Designing a minibinder against a Brevundimonas BLUF domain-containing protein

Target sequence: MPAHPSSHDIEDTDMAEQIQQLAFRSEAATASESLSGLLDILSGAQRRNREADLTGAIAVSGARYFQVLEGDEDAIQTTLARIEADPRHQNVEVVARRPVTHRSFGAWSLASPTMLPSLKLQIDLAISACDEDCDYAISLLRSVVMNQHLNGRLLAA

Starting binder sequence: SILNFYGMSAEEQEAYAEEIREELQELYDEATDEERKEDVSELLDRAKAAKTPAEVLAIYYPDN

Predicted complex (target, then binder):
């Protein structure tokens, strides 16, 4: 991280302030993919992410979760600690933690395509791939979120 | 395909949207503290303000 020379004549902002991308998987404490369970998790998480300037997405299949969070390192660490302490989550495992130059899910505080039955196989693929090819898993999740979001807007028009 | 919702009949789409509202209402009614009620009410209000079943899906894609 180059320290800007503190001179406002060159670059005033420390451009090495990096967006961190965290990808992790976890399991539901109760094996449920019920609508109520997902809505329970989304309630509050979206608000807290918005307040912390975090963006991301979550995939849910059965009792398995795969989540990507993006934003400031301290905010990500605080949020991960809260998730690890949340009795609704077990076996939290980080699969990627890295700086990125732009957000993959910057339009959303926490997008969730997981409760649409037609997406189950695609979500299962993203969750299954996260251990061995996290870039692919994140790209697949982004594609699902973008396609579902765009199709919703187009069809509603 | 991500279009299963949009391949539903109008009646099926409305039933799905209503299920979301009903589940959020139950979470709100069962909440025992004010912070949790506020968390749920944010999603519930958005689901109730939707003018079409498709707009209810916006709770899954909250703008940052």
């Amino acid at each position: 991280m180059p320290a800007h020379p503190s001179s406002h004549d060159i670059e005033d902002t420390d451009m090495a302030e990096q967006i961190q991308q965290l990808a992790f998987r976890s399991e539901a404490a109760t094996a449920s993919e019920s609508l109520s369970g997902l809505l329970d998790i989304l309630s509050g998480a979206q608000r807290r992410n918005r307040e912390a300037d975090l963006t991301g997405a979550i995939a849910v299949s059965g009792a398995r979760y795969f989540q990507v969070l993006e934003g400031d390192e301290d905010a990500i660490q605080t949020t991960l600690a809260r998730i690890e302490a949340d009795p609704r989550h077990q076996n939290v495992e980080v699969v990627a933690r890295r700086p990125v130059t732009h957000r993959s899910f910057g339009a959303w505080s926490l997008a969730s395509p997981t409760m649409l039955p037609s997406l189950k196989l695609q979500i299962d693929l993203a969750i299954s791939a996260c251990d061995e090819d996290c870039d692919y898993a994140i790209s697949l999740l982004r594609s699902v979120v973008m396609n579902q979001h765009l199709n919703g807007r187009l069809l509603a028009a | 395909s991500i279009l299963n919702f949009y391949g539903m009949s109008a009646e099926e789409q409305e039933a799905y949207a209503e299920e979301i509202r009903e589940e959020l209402q139950e979470l709100y009614d069962e909440a025992t503290d004010e912070e949790r009620k506020e968390d749920v009410s944010e999603l519930l209000d958005r689901a109730k303000a939707a003018k079409t079943p498709a707009e209810v899906l916006a709770i899954y894609y909250p703008d940052n």

The binder has three helices and a loop at each end. Its site on the target includes a helical stretch bearing Leu35, Leu39 and Leu42, a charged patch with Asp40, Arg47, Arg48 and Arg50, and a loop around Trp108 beside Val145, Gln148 and His149. All structures and outcomes here are computed predictions, untested by experiment.

Each mutant is made from the current lead, initially the starting binder, and compared with it. Changes are always to the binder and are dropped unless the mutant takes the lead.

Does histidine in place of Tyr60, with tyrosine in place of Pro62, tend to improve or spoil predicted binding?

Prediction: It tends to spoil it badly, leaving no reliable pose. Tyr60, in the third helix, rests on the target's Leu42 and Ser112, while Pro62, in the tail, lies against its Gln46 and Leu110. Both also make backbone hydrogen bonds to the target loop. A more polar ring at 60 or lost rigidity at 62 could be responsible.

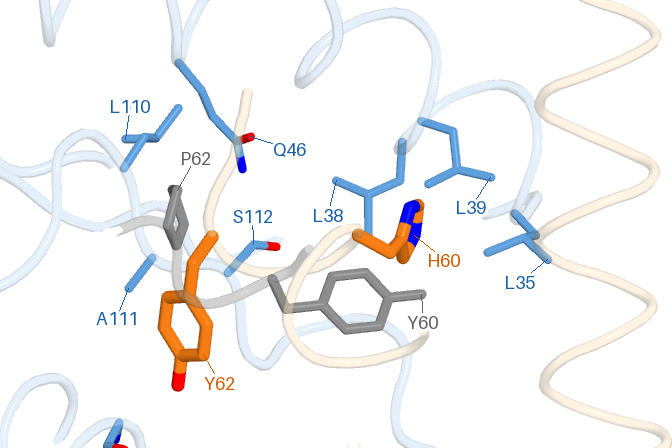
Histidine for Tyr60 and tyrosine for Pro62, overlaid on the earlier pose near target Leu38, Gln46 and Ser112, with old side chains gray, new ones orange and target residues blue. In every panel, a dashed line is a polar contact in that particular model; the discussion ignores those that don't recur across predictions.

Does asparagine in place of Ser1, with phenylalanine in place of Tyr6, disrupt the modelled association?

Prediction: Yes, severely, and the binder cannot be placed with confidence. In the opening loop, Ser1 only grazes the target's Ser118 and Leu119, and Tyr6 lies on its Gly152 and Leu155. These contacts do not explain so large a loss from such mild changes.

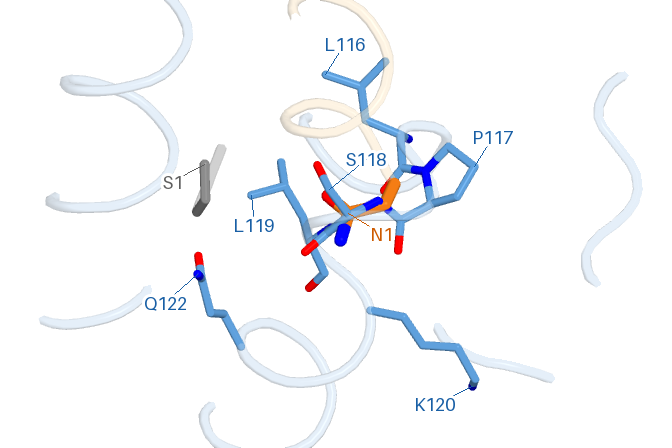
Asparagine for Ser1, overlaid on the earlier pose near target Ser118 and Leu119.

Does the mutant with tyrosine in place of Leu24 show enhanced predicted affinity over the current lead?

Prediction: No, greatly diminished, with no dependable pose. Leu24, in the first helix, meets the target's Leu39. A bulky ring with a polar tip probably fits poorly where the two leucines touch.

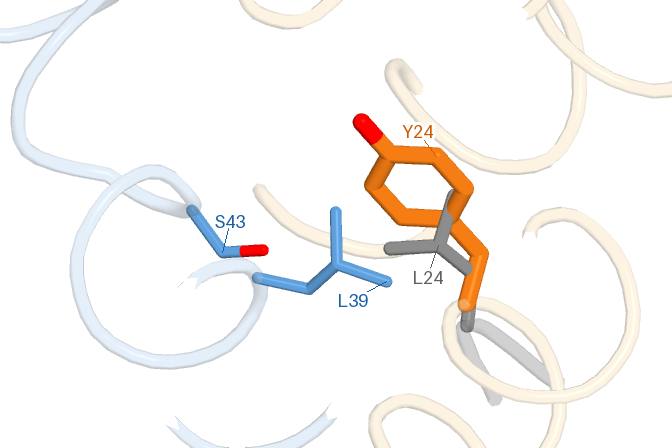
Tyrosine for Leu24, overlaid on the earlier pose near target Leu39 and Ser43.

Which is predicted to bind more tightly, the current lead or the mutant with glutamate in place of Leu3 and proline in place of Tyr60?

Prediction: The lead, by far; the mutant has no convincing pose. Leu3 sits against the target's Asn151. Proline at 60 removes the ring that covers the target's Leu42 and cannot donate a backbone hydrogen bond, making it the likelier culprit, though the changes are not separated.

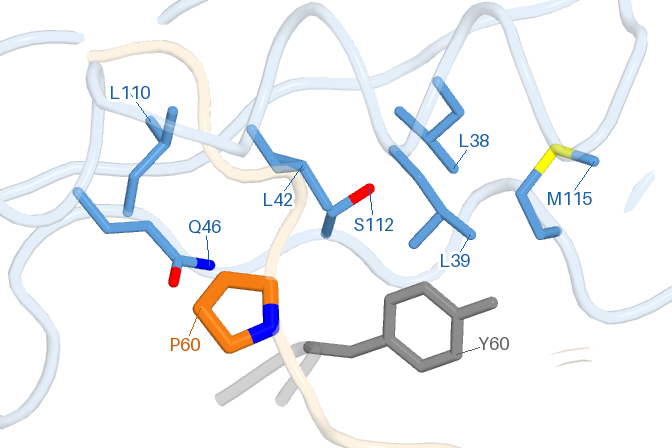
Proline for Tyr60, overlaid on the earlier pose near target Leu42 and Ser112.

Does glycine in place of Glu19 tend to improve or spoil modelled binding?

Prediction: It tends to spoil it greatly, and the pose becomes uncertain. Glu19 leans on the target's Leu35 from the first helix. Glycine leaves no side chain to do so and may also loosen the helix.

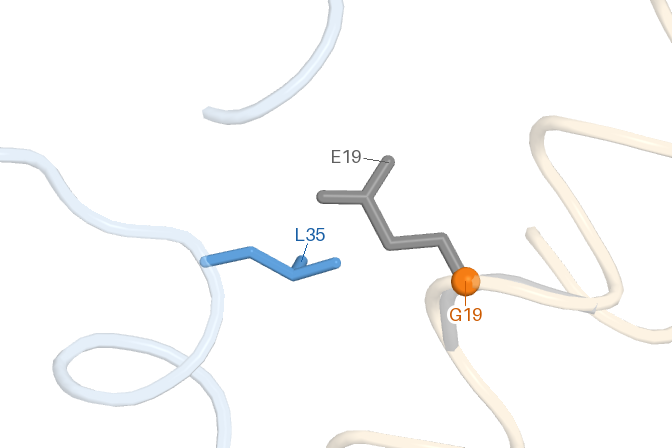
Glycine for Glu19, overlaid on the earlier pose near target Leu35.

Does tryptophan in place of Tyr61 disrupt the predicted association?

Prediction: No, association is promoted, and this mutant becomes the current lead. Tyr61, in the tail, nestles among the target's Trp108, Ala111, Pro113, Val145, Gln148 and His149, hydrogen bonding to Gln148. Tryptophan gives up that bond but stays against Trp108, Gln148 and His149, and later models show it reaching the other three too. Its broader ring probably fills this largely nonpolar pocket better.

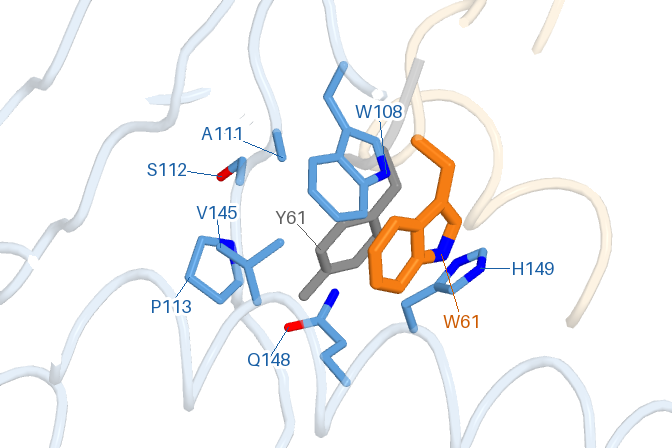
Tryptophan for Tyr61, among target Trp108, Val145, Gln148 and His149.

Do aspartate in place of Ile2 and tyrosine in place of Leu3 enhance predicted affinity over the current lead?

Prediction: Yes, enhanced, and both changes are carried forward. Position 2 has no lasting target contact before or after, and position 3 goes from brushing the target's Pro117 to brushing its Leu155. Elsewhere, binder Asn4 moves from Pro117 to Leu155, which Tyr6 leaves, while Phe5 gains the target's Asn151 and Tyr16 its Leu35. The benefit may come from a resettled opening loop, and neither change can be credited alone.

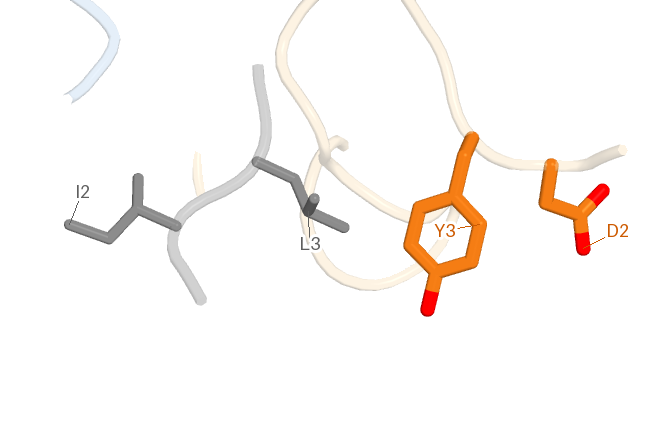
Aspartate for Ile2 and tyrosine for Leu3, with the old binder overlaid on the new pose and no target residue near enough to draw.

Compare the mutant carrying methionine in place of Trp61 with the current lead: which is expected to bind more tightly?

Prediction: The lead is. Methionine touches most of the same pocket, exchanging the target's Pro113 for Ser112, and the backbone hydrogen bond to its Gln46 passes from binder Ile59 to Tyr60. A slim, flexible chain presumably fills the space less well than a flat ring.

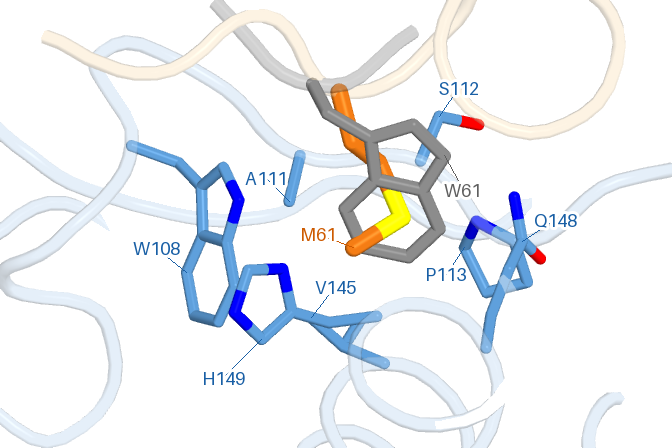
Methionine for Trp61, among target Trp108, Ser112, Pro113 and His149.

Does aspartate in place of Asn4, together with methionine in place of Trp61, tend to improve or spoil predicted binding?

Prediction: It tends to spoil it heavily. Position 4 lets go of the target's Leu155, and methionine again misses its Pro113. Binder Pro62 also loses the target's Leu110 and the backbone bond to Ser109. Since methionine alone costs less, aspartate seems to add harm, perhaps because a charge is unwelcome beside leucine.

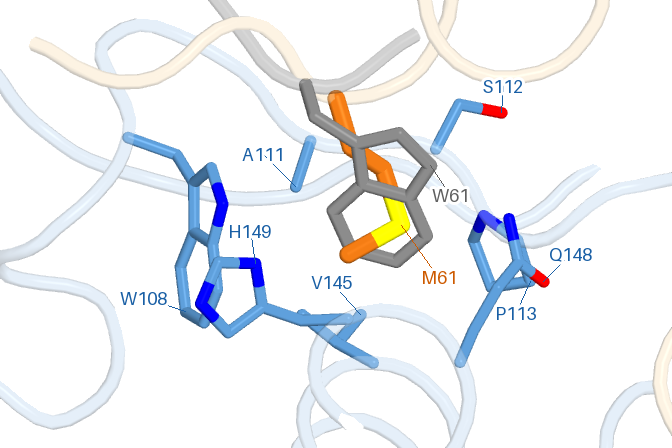
Methionine for Trp61, near target Trp108, Ala111 and Val145.

Does glutamine in place of Arg36 disrupt the computed association?

Prediction: Yes, severely, with no trustworthy pose remaining. From the second helix, Arg36 forms a salt bridge with the target's Asp40 and hydrogen bonds to the backbone of its Asp40 and Ser43. Shorter, neutral glutamine cannot form the bridge, a loss that apparently outweighs any relief from repulsion by the target's nearby Arg88.

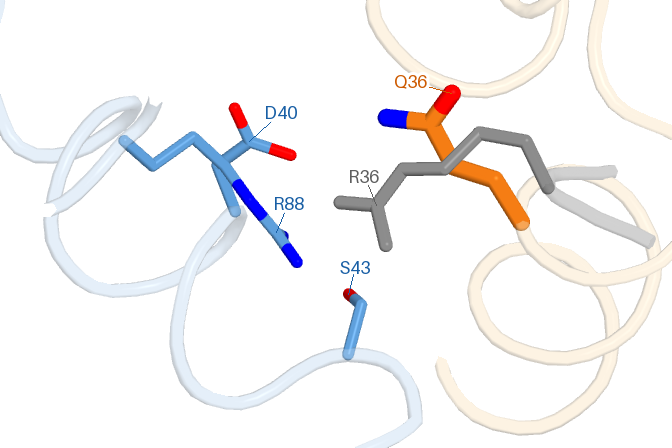
Glutamine for Arg36, overlaid on the earlier pose near target Asp40, Ser43 and Arg88.

Does tyrosine in place of Asn64 enhance modelled affinity over the current lead?

Prediction: No, it is greatly diminished, and the binder finds no settled position. Asn64 ends the chain against the target's Thr55 and Trp108, with a backbone hydrogen bond to its Ala107. A large ring may not fit there without dislodging the tail.

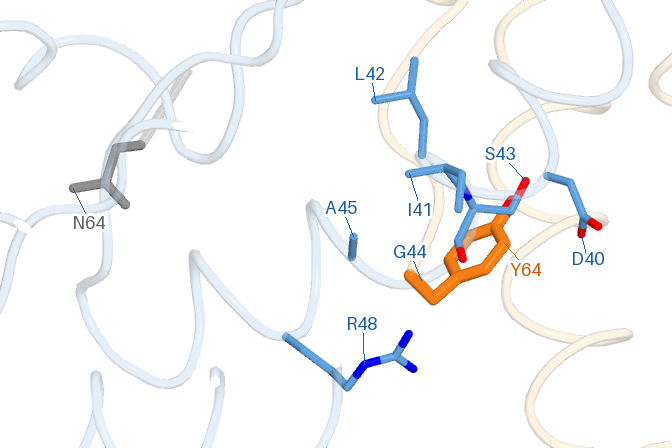
Tyrosine for Asn64, overlaid on the earlier pose, with target Asp40 to Ala45 and Arg48 drawn.

Which is predicted to bind more tightly, the current lead or the mutant with methionine in place of Tyr3 and tyrosine in place of Leu24?

Prediction: The lead, by a wide margin; the mutant's pose is unresolved. Tyr3 only skims the target's Leu155, whereas Leu24 presses on its Leu39. Tyrosine at 24 has already cost the pose on its own, so it is probably the main cause.

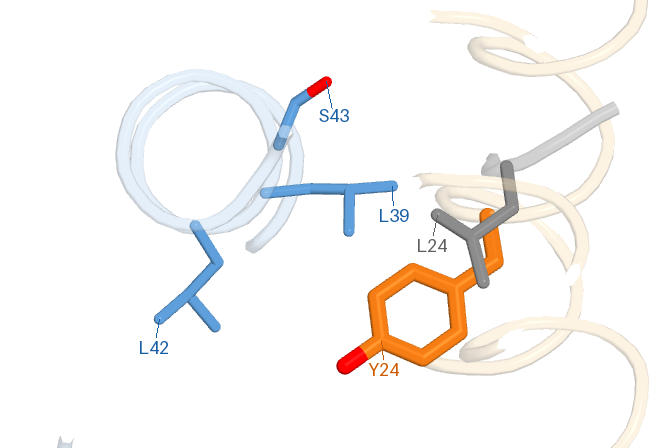
Tyrosine for Leu24, near target Leu39, Leu42 and Ser43.

Does alanine in place of Glu23, with phenylalanine in place of Tyr60, tend to improve or spoil predicted binding?

Prediction: It tends to improve it, and this mutant becomes the current lead. Position 23, in the first helix, gives up the target's Leu35 and just grazes its Leu39. Phe60 keeps tyrosine's contacts with the target's Leu38, Leu42 and Ser112, backbone bond included, and adds Leu39. Shedding a charge and a hydroxyl plausibly suits this leucine-rich surface, though either change could account for the gain.

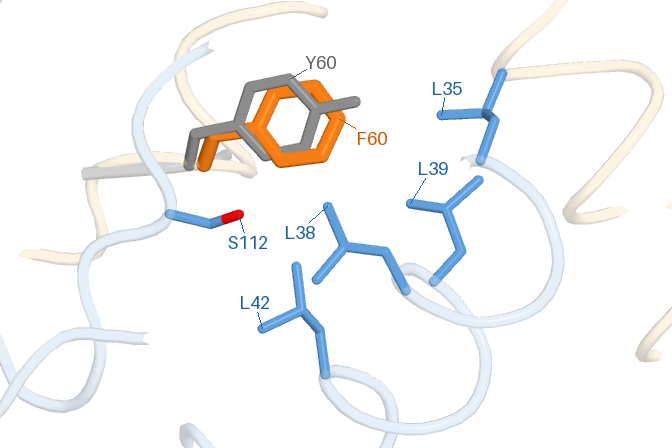
Phenylalanine for Tyr60, among target Leu38, Leu39, Leu42 and Ser112.

Do isoleucine in place of Glu19 and glutamate in place of Leu43 disrupt the modelled association?

Prediction: Yes, severely, and the pose shifts. Ile19 hardly reaches the target's Leu35, on which Glu19 rests. In the second helix, position 43 keeps the target's Ser43 but trades its Leu42 for a hydrogen bond to the Gly44 backbone. Binder Ile20 and Leu24 also come away from the target's Leu35 and Leu39. A charge at this nonpolar face may drive the shift, but isoleucine could contribute.

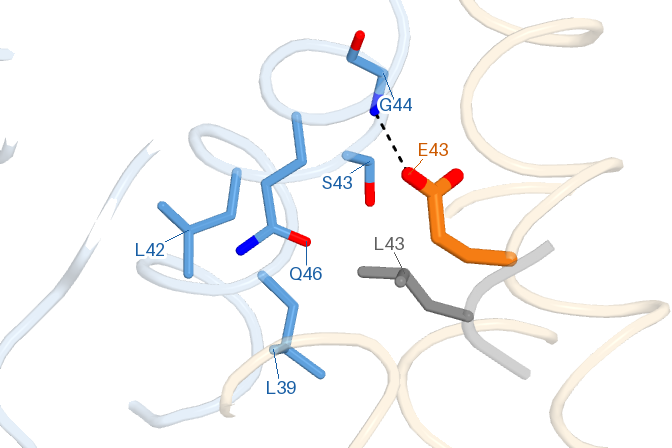
Glutamate for Leu43, near target Leu42, Ser43 and Gly44.

Do methionines in place of Leu24 and Glu35 enhance predicted affinity over the current lead?

Prediction: No, it is diminished. Met24 still meets the target's Leu39, while position 35, in the second helix, loses a faint contact with its Arg48. Binder Arg36 also drops its bond to the target's Ser43 backbone. A looser fit at 24 or the missing negative charge could explain this.

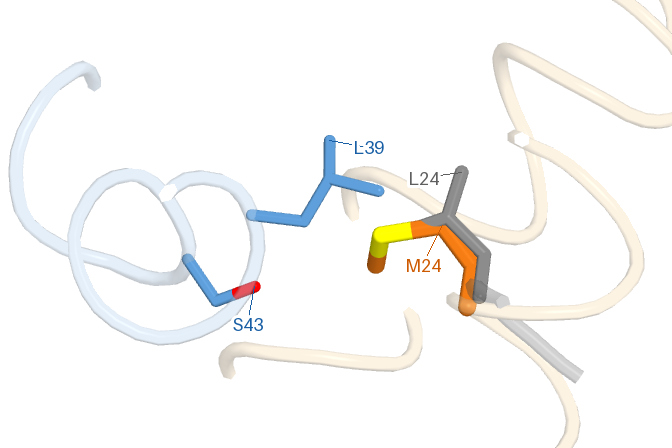
Methionine for Leu24, near target Leu39 and Ser43.

Compare the mutant carrying phenylalanine in place of Leu43 and tyrosine in place of Phe60 with the current lead: which is expected to bind more tightly?

Prediction: The lead, by a long way. Phe43 adds the target's Gln46 to Leu42 and Ser43, but Tyr60 retains only Leu42, losing Leu38, Leu39 and the backbone bond to Ser112. Binder Pro62 slips from the target loop too. Earlier leads hold that loop with Tyr60, so crowding by Phe43 is a reasonable suspect.

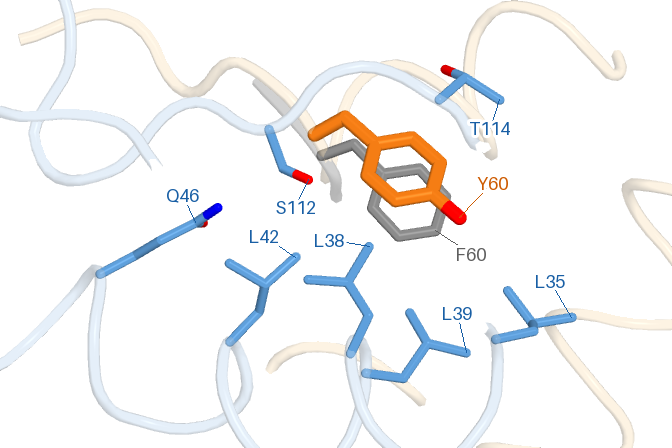
Tyrosine for Phe60, near target Leu38, Leu39, Leu42 and Ser112.

Does isoleucine in place of Asp63 tend to improve or spoil predicted binding?

Prediction: It seems to do neither, so the lead stays. Asp63, in the tail, lightly touches the target's Arg50, Ala107, Trp108 and Ser109, and isoleucine only Ala107 and Trp108. Neither side chain appears to contribute much.

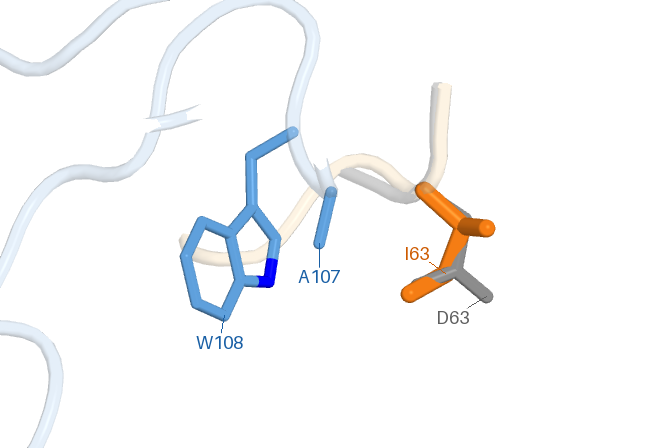
Isoleucine for Asp63, beside target Ala107 and Trp108.

The best design overall carries Asp2, Tyr3, Ala23, Phe60 and Trp61. It is predicted to bind far better than the starting binder, with a confidently modelled interface.

Final binder sequence: SDYNFYGMSAEEQEAYAEEIREALQELYDEATDEERKEDVSELLDRAKAAKTPAEVLAIFWPDN

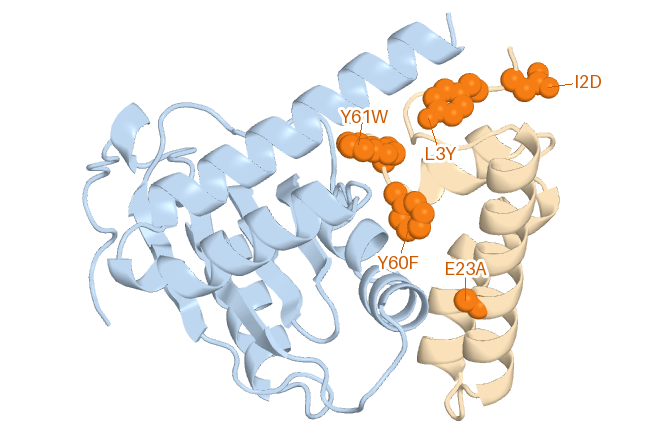
The final complex, with the target pale blue, the binder pale orange and side chains that differ from the start as orange spheres.

For this target, the predictions favor a firmly seated tail: tryptophan at 61 in the pocket by the target's Trp108 and His149, and phenylalanine at 60 against its Leu38, Leu39 and Leu42, here alongside alanine at 23. Binder Ile59, Phe60, Pro62 and Asn64 secure this region with backbone hydrogen bonds.

They also favor covering the target's leucines with binder Tyr16, Glu19, Ile20, Leu24, Leu27 and Leu43. Beside these, arginine at 36 pairs with the target's Asp40, and binder Asp39 and Glu42 meet its Arg47, Arg48 and Arg50, although those two acids are never varied. Positions 2, 3 and 63 appear more forgiving.

The predictions argue against tyrosine at 24 or 64, glycine at 19, glutamine at 36 and methionine at 61. With less certainty, since they come only in pairs, they also discourage aspartate at 4, glutamate or phenylalanine at 43, histidine or proline at 60, and tyrosine at 62.